Researcher: The target is a DUF458 domain-containing protein from Bacillota.

Target sequence: MKSRTFGDVSVEQMVKLINDYIQKEKGYEYKISIGTDSQNKSLTKVVIVVAVHRVGKGGIFFYDIKYVPRISSIRQKIYYETTLSLELASLISQSFAEQNIQQDIEIHADIGINKRGKTYELINEITGWIKGAGYRYQIKPYSTTASCIADRLSK

Starting minibinder: SRERDRRIERRLTALALAVVLIIVHYFEGPRPAQRVQAAAARAGSPREARRGFRRVLRRQSRPGSPFFDELAPAAERLIRRADEADRRRRQ

Structure prediction before any mutation:
Amino acid sequence: MKSRTFGDVSVEQMVKLINDYIQKEKGYEYKISIGTDSQNKSLTKVVIVVAVHRVGKGGIFFYDIKYVPRISSIRQKIYYETTLSLELASLISQSFAEQNIQQDIEIHADIGINKRGKTYELINEITGWIKGAGYRYQIKPYSTTASCIADRLSK
Amino acid sequence: SRERDRRIERRLTALALAVVLIIVHYFEGPRPAQRVQAAAARAGSPREARRGFRRVLRRQSRPGSPFFDELAPAAERLIRRADEADRRRRQ
């Protein structure tokens, strides 16, 4: 994972940094979110983001960028993005448990409730998958932090 | 703790199943995916279920398919982590 402030960090190091960030100023509500976005170029550029939002007062984020062979279908890209977000969530959750950190993780998926949108038909399947894995979720228009950052970095 | 490792194993097994079901659904359709899900539910243990997942992934192997080549390693990593948690719990 990459951070503008901390350079390259492992998941375990990132979890410690997140906890330090939260514990330094305990007077705020913090939300930890994970989002993944992908954009087709000559390859498919994939960006995964972990965002720590201090409600009402900014935040920090960590990201990773990878390039994979082109994934042509929007449905396939959403499945792949969700898989990466859930796998990273499971690594972070396990590290929280091992370090005795009590924080929730929210998955932000780039799918919307608009019936005319390209992703509407995926809502029940994707949200069921995230919820079944034991994570909270947000979709458009409420998926505003990690997925927004991932979208900006993928372009 | 043993209870922590049990929870980790269960979550990772569930995540691995979900990825395996997506792969099967994509290549074979909904009924074969339902059969894999039913087989996992009938397994006598999470470890037995994960052995089944490995057999399914081997059957689904399609080198050069971007969809398989990106999702199958994720399923395999989740399976390995679940196996590791199981081993820790039993020690």
């Amino acid at each position: 994972m990459k951070s503008r402030t901390f350079g390259d960090v492992s998941v375990e190091q990132m979890v410690k940094l997140i906890n330090d960030y939260i514990q330094k100023e305990k007077g705020y509500e913090y939300k930890i979110s994970i989002g993944t976005d992908s954009q087709n170029k000559s390859l498919t550029k994939v960006v995964i983001v972990v965002a720590v939002h201090r409600v009402g007062k900014g935040g920090i984020f960590f990201y990773d960028i990878k390039y994979v062979p082109r994934i042509s279908s929007i449905r396939q890209k959403i499945y792949y993005e969700t898989t990466l977000s859930l796998e990273l969530a499971s690594l972070i959750s396990q590290s929280f448990a091992e370090q005795n950190i009590q924080q929730d993780i929210e998955i932000h998926a780039d799918i919307g409730i608009n019936k005319r949108g390209k992703t509407y038909e995926l809502i029940n399947e994707i949200t069921g998958w995230i919820k079944g894995a034991g994570y909270r979720y947000q979709i458009k228009p409420y998926s505003t932090t990690a997925s927004c950052i991932a979208d900006r970095l993928s372009k | 703790s043993r209870e922590r490792d049990r929870r980790i194993e269960r979550r990772l097994t569930a995540l691995a199943l979900a990825v395996v079901l997506i792969i099967v659904h994509y290549f074979e359709g909904p009924r074969p995916a339902q059969r894999v899900q039913a087989a996992a539910a009938r397994a006598g243990s999470p470890r037995e279920a994960r052995r089944g997942f490995r057999r399914v992934l081997r059957r689904q192997s399609r080198p050069g398919s971007p969809f398989f080549d990106e999702l199958a390693p994720a399923a395999e990593r989740l399976i390995r982590r679940a196996d590791e948690a199981d081993r820790r719990r039993r020690q």

Every structure and binding outcome here is predicted rather than measured.

Binder Glu70, in helix 4, forms a salt bridge with target Lys66, rests against Val68 and Tyr80, and hydrogen-bonds to that tyrosine. What would you expect from E70D?

Modeller: Expect weaker binding, likely, so the starting design remains the current lead. Aspartate keeps only the packing against target Tyr80, although binder Arg11 gains a hydrogen bond to target Ser93. The shorter side chain probably cannot reach its former polar partners.

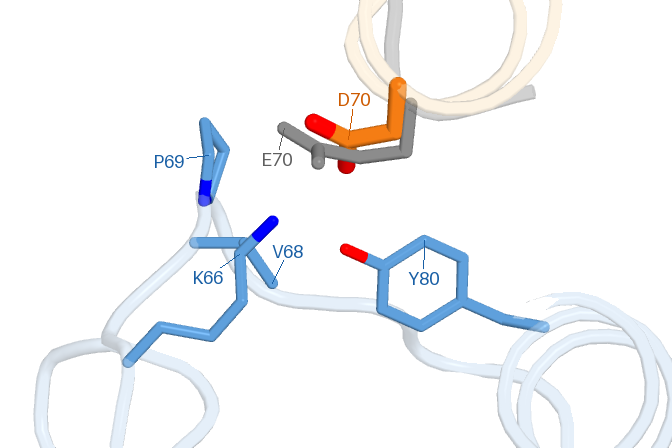
E70D, with the old side chain gray, the new one orange, and target Lys66, Val68, Pro69 and Tyr80 blue. Throughout, dashed lines are the polar contacts of just the one model drawn; the description keeps to bonds found in a majority of the models.

Researcher: Binder Ala74, in helix 4, only grazes target Thr83 and Glu87. Is A74V an improvement?

Modeller: Yes, a large predicted improvement, and it becomes the current lead. Valine settles against both residues, probably filling space that alanine leaves empty. Binder Arg4 also reaches target Glu98, while the Glu70 salt bridge and Leu15's contact with target Ala133 disappear.

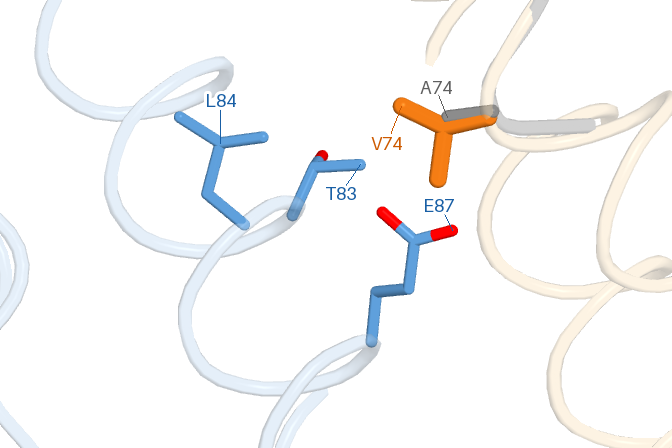
A74V beside target Thr83, Leu84 and Glu87.

Researcher: In binder helix 1, Ile8 touches target Gln94, and Tyr26 lies against target Gln76 and Tyr79, hydrogen-bonding to the former. In helix 4, Arg77 forms a salt bridge with target Glu87. Does I8K+Y26F+R77I strengthen binding?

Modeller: No, predicted binding gets far weaker, and the mutant is dropped. It cannot be placed reliably on the target. Removing the tyrosine hydroxyl and the arginine charge may cost polar anchors, but no single substitution can be blamed.

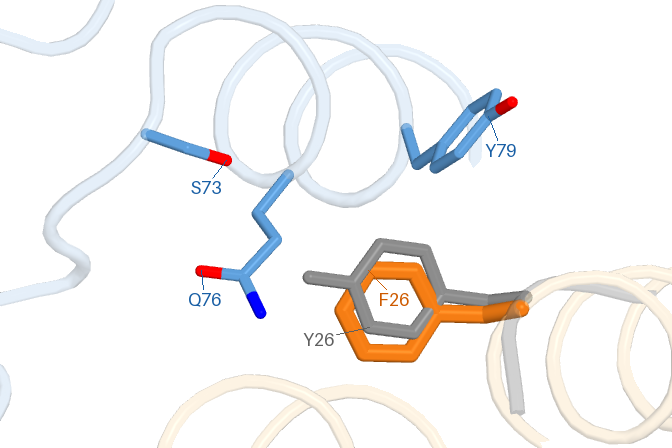
Y26F laid onto the earlier design's pose, near target Ser73, Gln76 and Tyr79.

Researcher: Binder Arg47 and Pro63, in helix 3, make no lasting target contact. Glu70 still touches target Val68 and hydrogen-bonds to Tyr80. Summarise the consequence of R47A+P63H+E70L.

Modeller: Enhanced binding is predicted, and all three carry forward. Leu70 nestles among target Val68, Ile71 and Tyr80, and binder Leu15 regains target Ala133. Leucine plausibly suits this hydrophobic patch better than a carboxylate, though its contribution is not isolated.

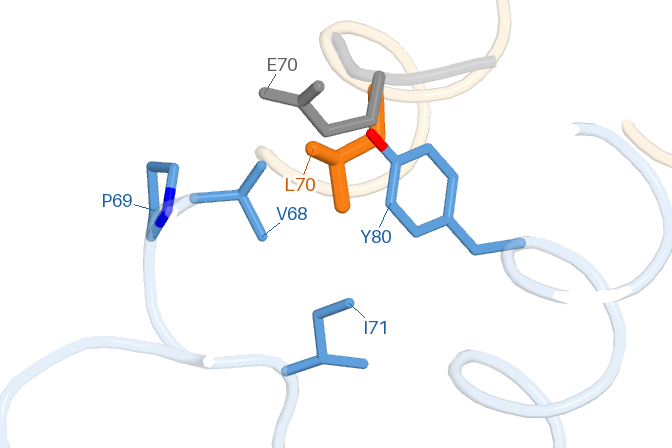
E70L beside target Val68, Pro69, Ile71 and Tyr80.

Researcher: Binder Arg11, in helix 1, leans on target Tyr135. Does R11V weaken or strengthen the association?

Modeller: It does neither in the predictions, so arginine stays. Valine still touches that tyrosine, suggesting a small nonpolar side chain can supply the contact.

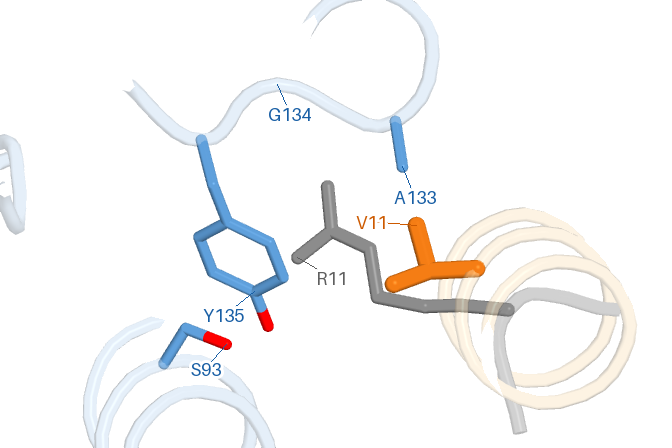
R11V near target Ser93, Ala133, Gly134 and Tyr135.

Researcher: Binder Leu70 sits against target Val68, Ile71 and Tyr80. Claim: L70M binds better than the current lead. Agree or disagree?

Modeller: Disagree; it's modelled as about equal, and leucine stays. Methionine covers the same patch, probably because it is similarly sized and hydrophobic. Binder His25 gains contact with target Glu125, while binder Ala18 loses target Trp129.

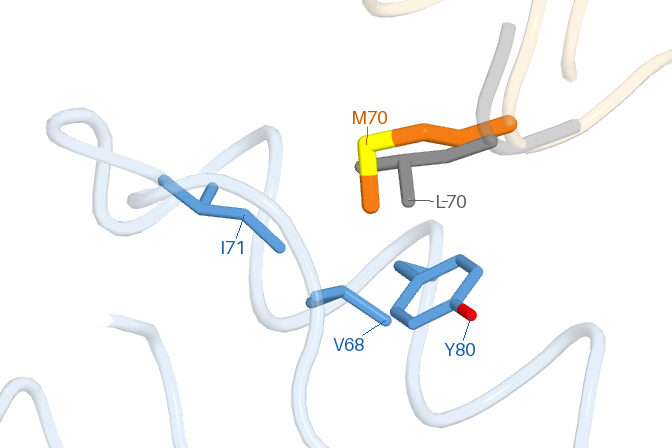
L70M beside target Val68, Ile71 and Tyr80.

Researcher: Binder Phe67, in helix 4, contacts target Gln76 and Tyr79. What would you expect from F67I?

Modeller: Expect roughly unchanged binding, so phenylalanine remains. Isoleucine keeps target Gln76 but loses Tyr79, which suggests the contact between the rings adds little.

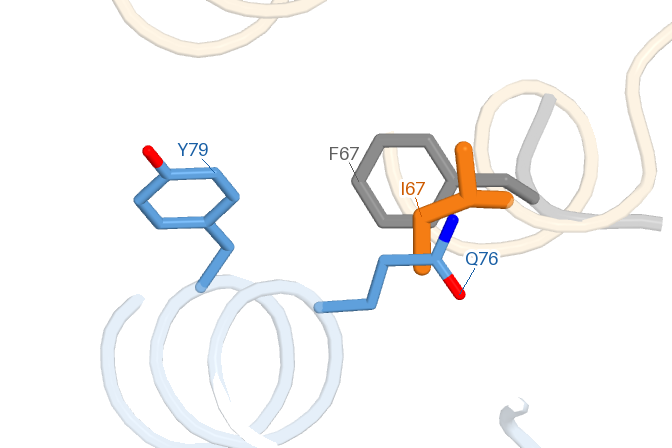
F67I near target Gln76 and Tyr79.

Researcher: Back to binder Arg11, against target Tyr135. Is R11K an improvement over the current lead?

Modeller: No, it's predicted to be on par and isn't kept. Lysine has no persistent target contact. Binder Leu15 and Ala18 lose target Ala133 and Trp129 respectively, while binder His25 gains target Glu125. As with valine, position 11 seems to matter little in this design.

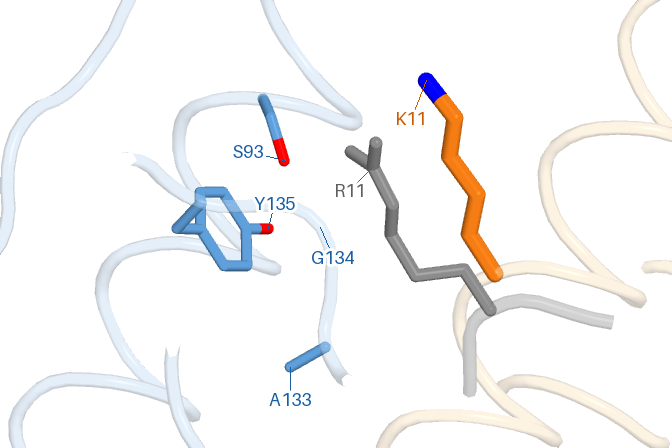
R11K near target Ser93, Ala133, Gly134 and Tyr135.

Researcher: Binder Arg81, in helix 4, lies against target Ser90 and Leu91, hydrogen-bonding to Gln94 and to Ser90's side chain and backbone. Does R81K strengthen binding?

Modeller: No, computed binding gets weaker, so arginine stays. Lysine retains only the contact with target Leu91. The charge is unchanged, so the likely loss is the branched guanidinium group, which can bond to several partners at once.

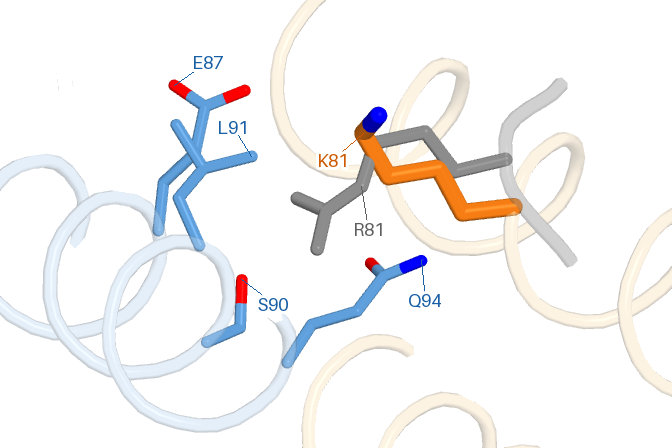
R81K beside target Glu87, Ser90, Leu91 and Gln94.

Researcher: Binder Ile8 touches target Gln94. Summarise the consequence of I8L.

Modeller: Unaltered binding, as modelled, and the current lead stands. Leucine makes the same contact, so the exact branching appears unimportant here.

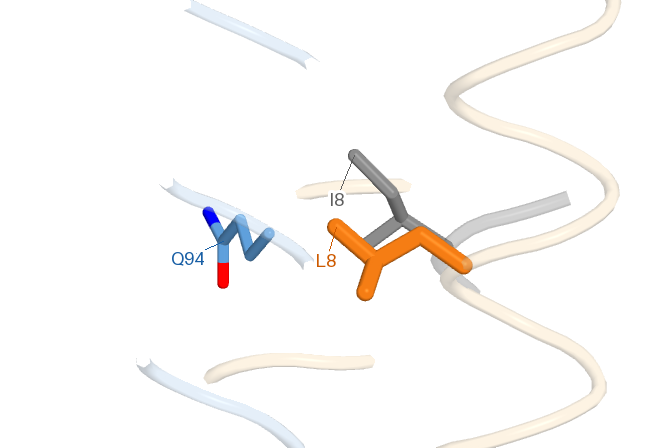
I8L beside target Gln94.

Researcher: Binder Leu15, in helix 1, meets target Leu86 and Ala133. Does L15V weaken or strengthen the association?

Modeller: It is predicted to strengthen it, and this mutant becomes the current lead. Valine keeps target Leu86 and trades Ala133 for Ser90. Binder Ile8 and His25 gain target Ala97 and Tyr79 respectively, and binder Arg11 hydrogen-bonds to target Tyr135. The smaller residue may let the helix seat differently. The contacts don't settle it, because binder Ala18, Phe67 and Arg81 respectively lose target Trp129, Tyr79 and the Ser90 backbone.

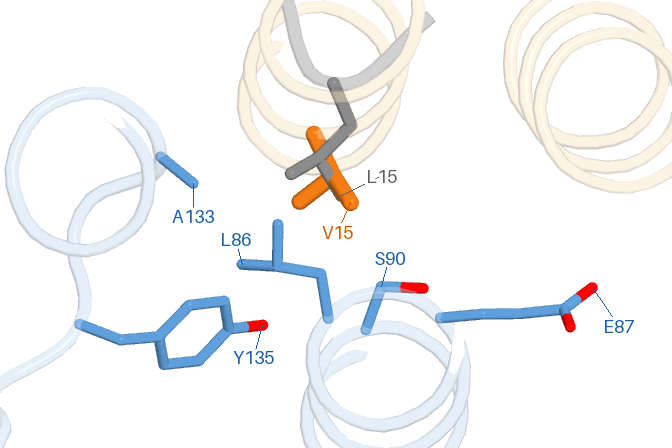
L15V near target Leu86, Ser90, Ala133 and Tyr135.

Researcher: Binder Leu71, in helix 4, rests on target Tyr80 and Thr83. Claim: L71N binds better. Agree or disagree?

Modeller: Disagree; predicted binding is about equal, and leucine stays. Asparagine loses target Tyr80 but still touches Thr83 and adds a hydrogen bond to it. That bond, with changes such as binder Arg81 regaining the target Ser90 backbone, may offset the lost packing.

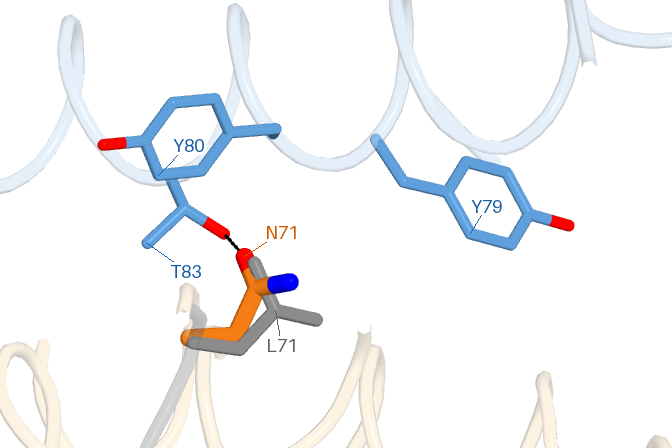
L71N beside target Tyr79, Tyr80 and Thr83.

Researcher: Binder Leu78, also in helix 4, touches target Glu87. What would you expect from L78Y?

Modeller: Expect weaker binding, likely, so it isn't carried forward. Tyrosine contacts target Glu87 and Ser90 and hydrogen-bonds to the Glu87 backbone, with further gains elsewhere at target Tyr79 and Thr82. However, binder Arg4 and Ile8 both lose target Ala97, and Ile8 also loses target Gln94. The bulky ring may push the start of helix 1 away from the target.

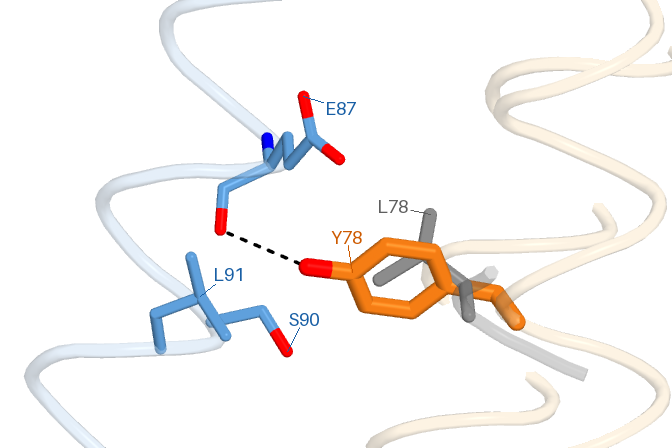
L78Y beside target Glu87, Ser90 and Leu91.

Researcher: Binder Leu21, in helix 1, lies against target Trp129. Is L21Q an improvement?

Modeller: No, it's computed to be on par, so leucine remains. Glutamine keeps the contact, and binder Ala18 also reaches that ring. This position apparently accepts a polar side chain of similar size.

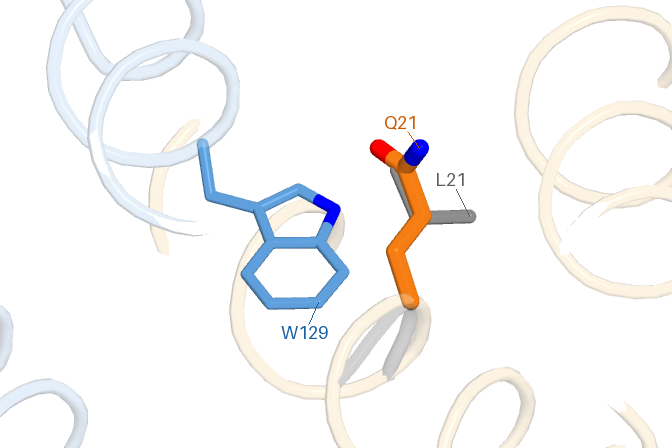
L21Q beside target Trp129.

Researcher: Binder Ala43, in a loop, and Phe53, in helix 3, have no consistent target contact, and Phe67 now touches only target Gln76. Does A43S+F53M+F67L strengthen binding?

Modeller: No, predicted binding stays about the same, and none is kept. Leu67 holds the same contact, while binder Leu21 and His25 lose target Trp129 and Tyr79 respectively. Together with F67I, this suggests position 67 needs no aromatic ring.

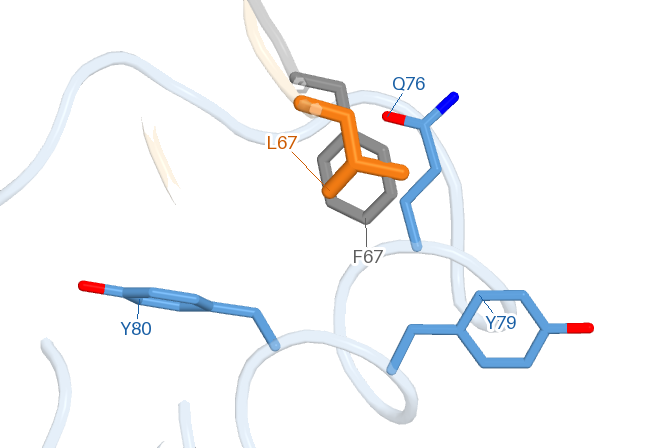
F67L near target Gln76, Tyr79 and Tyr80.

Researcher: Binder Arg11 now hydrogen-bonds to target Ser93, Tyr135 and the Ala133 backbone. Binder Leu71 touches target Tyr80 and Thr83, and binder Leu78 touches target Glu87. Summarise the consequence of R11M+L71E+L78K.

Modeller: Greatly reduced binding is predicted, so the current lead stands. No dependable arrangement of the complex emerges. Replacing interface leucines with charged residues while removing arginine's hydrogen bonds could be responsible, but these effects cannot be separated.

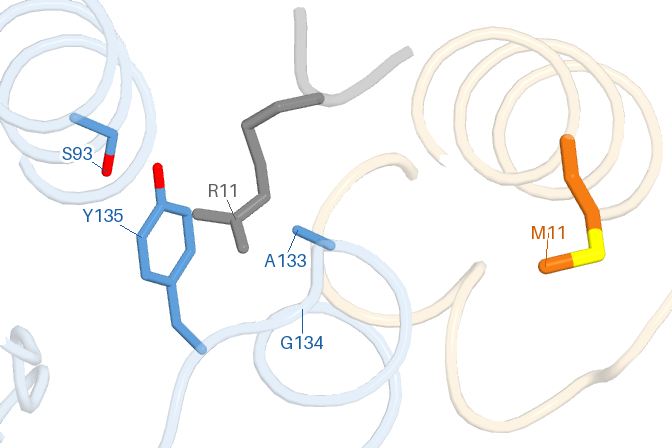
R11M laid onto the earlier design's pose, near target Ser93, Ala133, Gly134 and Tyr135.

Researcher: Which design ranks best overall?

Modeller: The one carrying L15V+R47A+P63H+E70L+A74V. It is predicted to bind far better than the start, with a confidently modelled interface.

Its sequence: SRERDRRIERRLTAVALAVVLIIVHYFEGPRPAQRVQAAAARAGSPAEARRGFRRVLRRQSRHGSPFFDLLAPVAERLIRRADEADRRRRQ

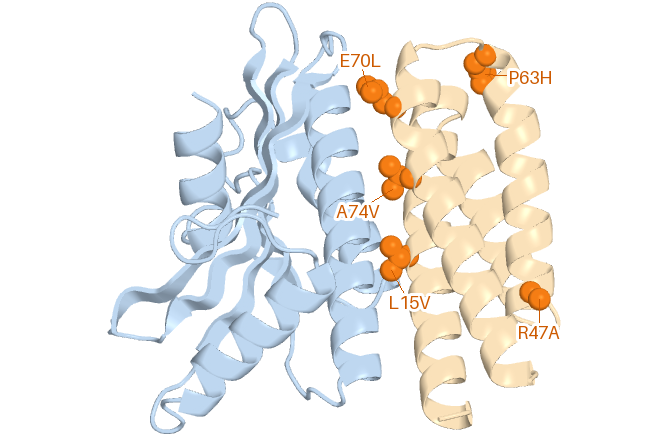
The whole final complex, with the target pale blue, the binder pale orange, and side chains that differ from the start as orange spheres.

Researcher: What does this target want from a binder?

Modeller: The predictions favor an interface carried by binder helices 1 and 4. On helix 4, they favor valine at 74 against target Thr83 and Glu87, leucine or methionine at 70 against target Val68, Ile71 and Tyr80, and arginine at 81 bonding to target Gln94. On helix 1, they prefer valine to leucine at 15, beside target Leu86 and Ser90.

Binder Ile22, His25 and Tyr26 cover the region around target Tyr79 and Trp129, and binder Arg77 and Arg88 pair with target Glu87 and Glu98, though none is varied alone. Binder positions 8, 11, 21, 67 and 71 tolerate the single substitutions tried.

The predictions argue against aspartate at 70, lysine at 81 and tyrosine at 78, and most strongly against the combinations that remove polar contacts while putting charges in place of hydrophobic interface residues.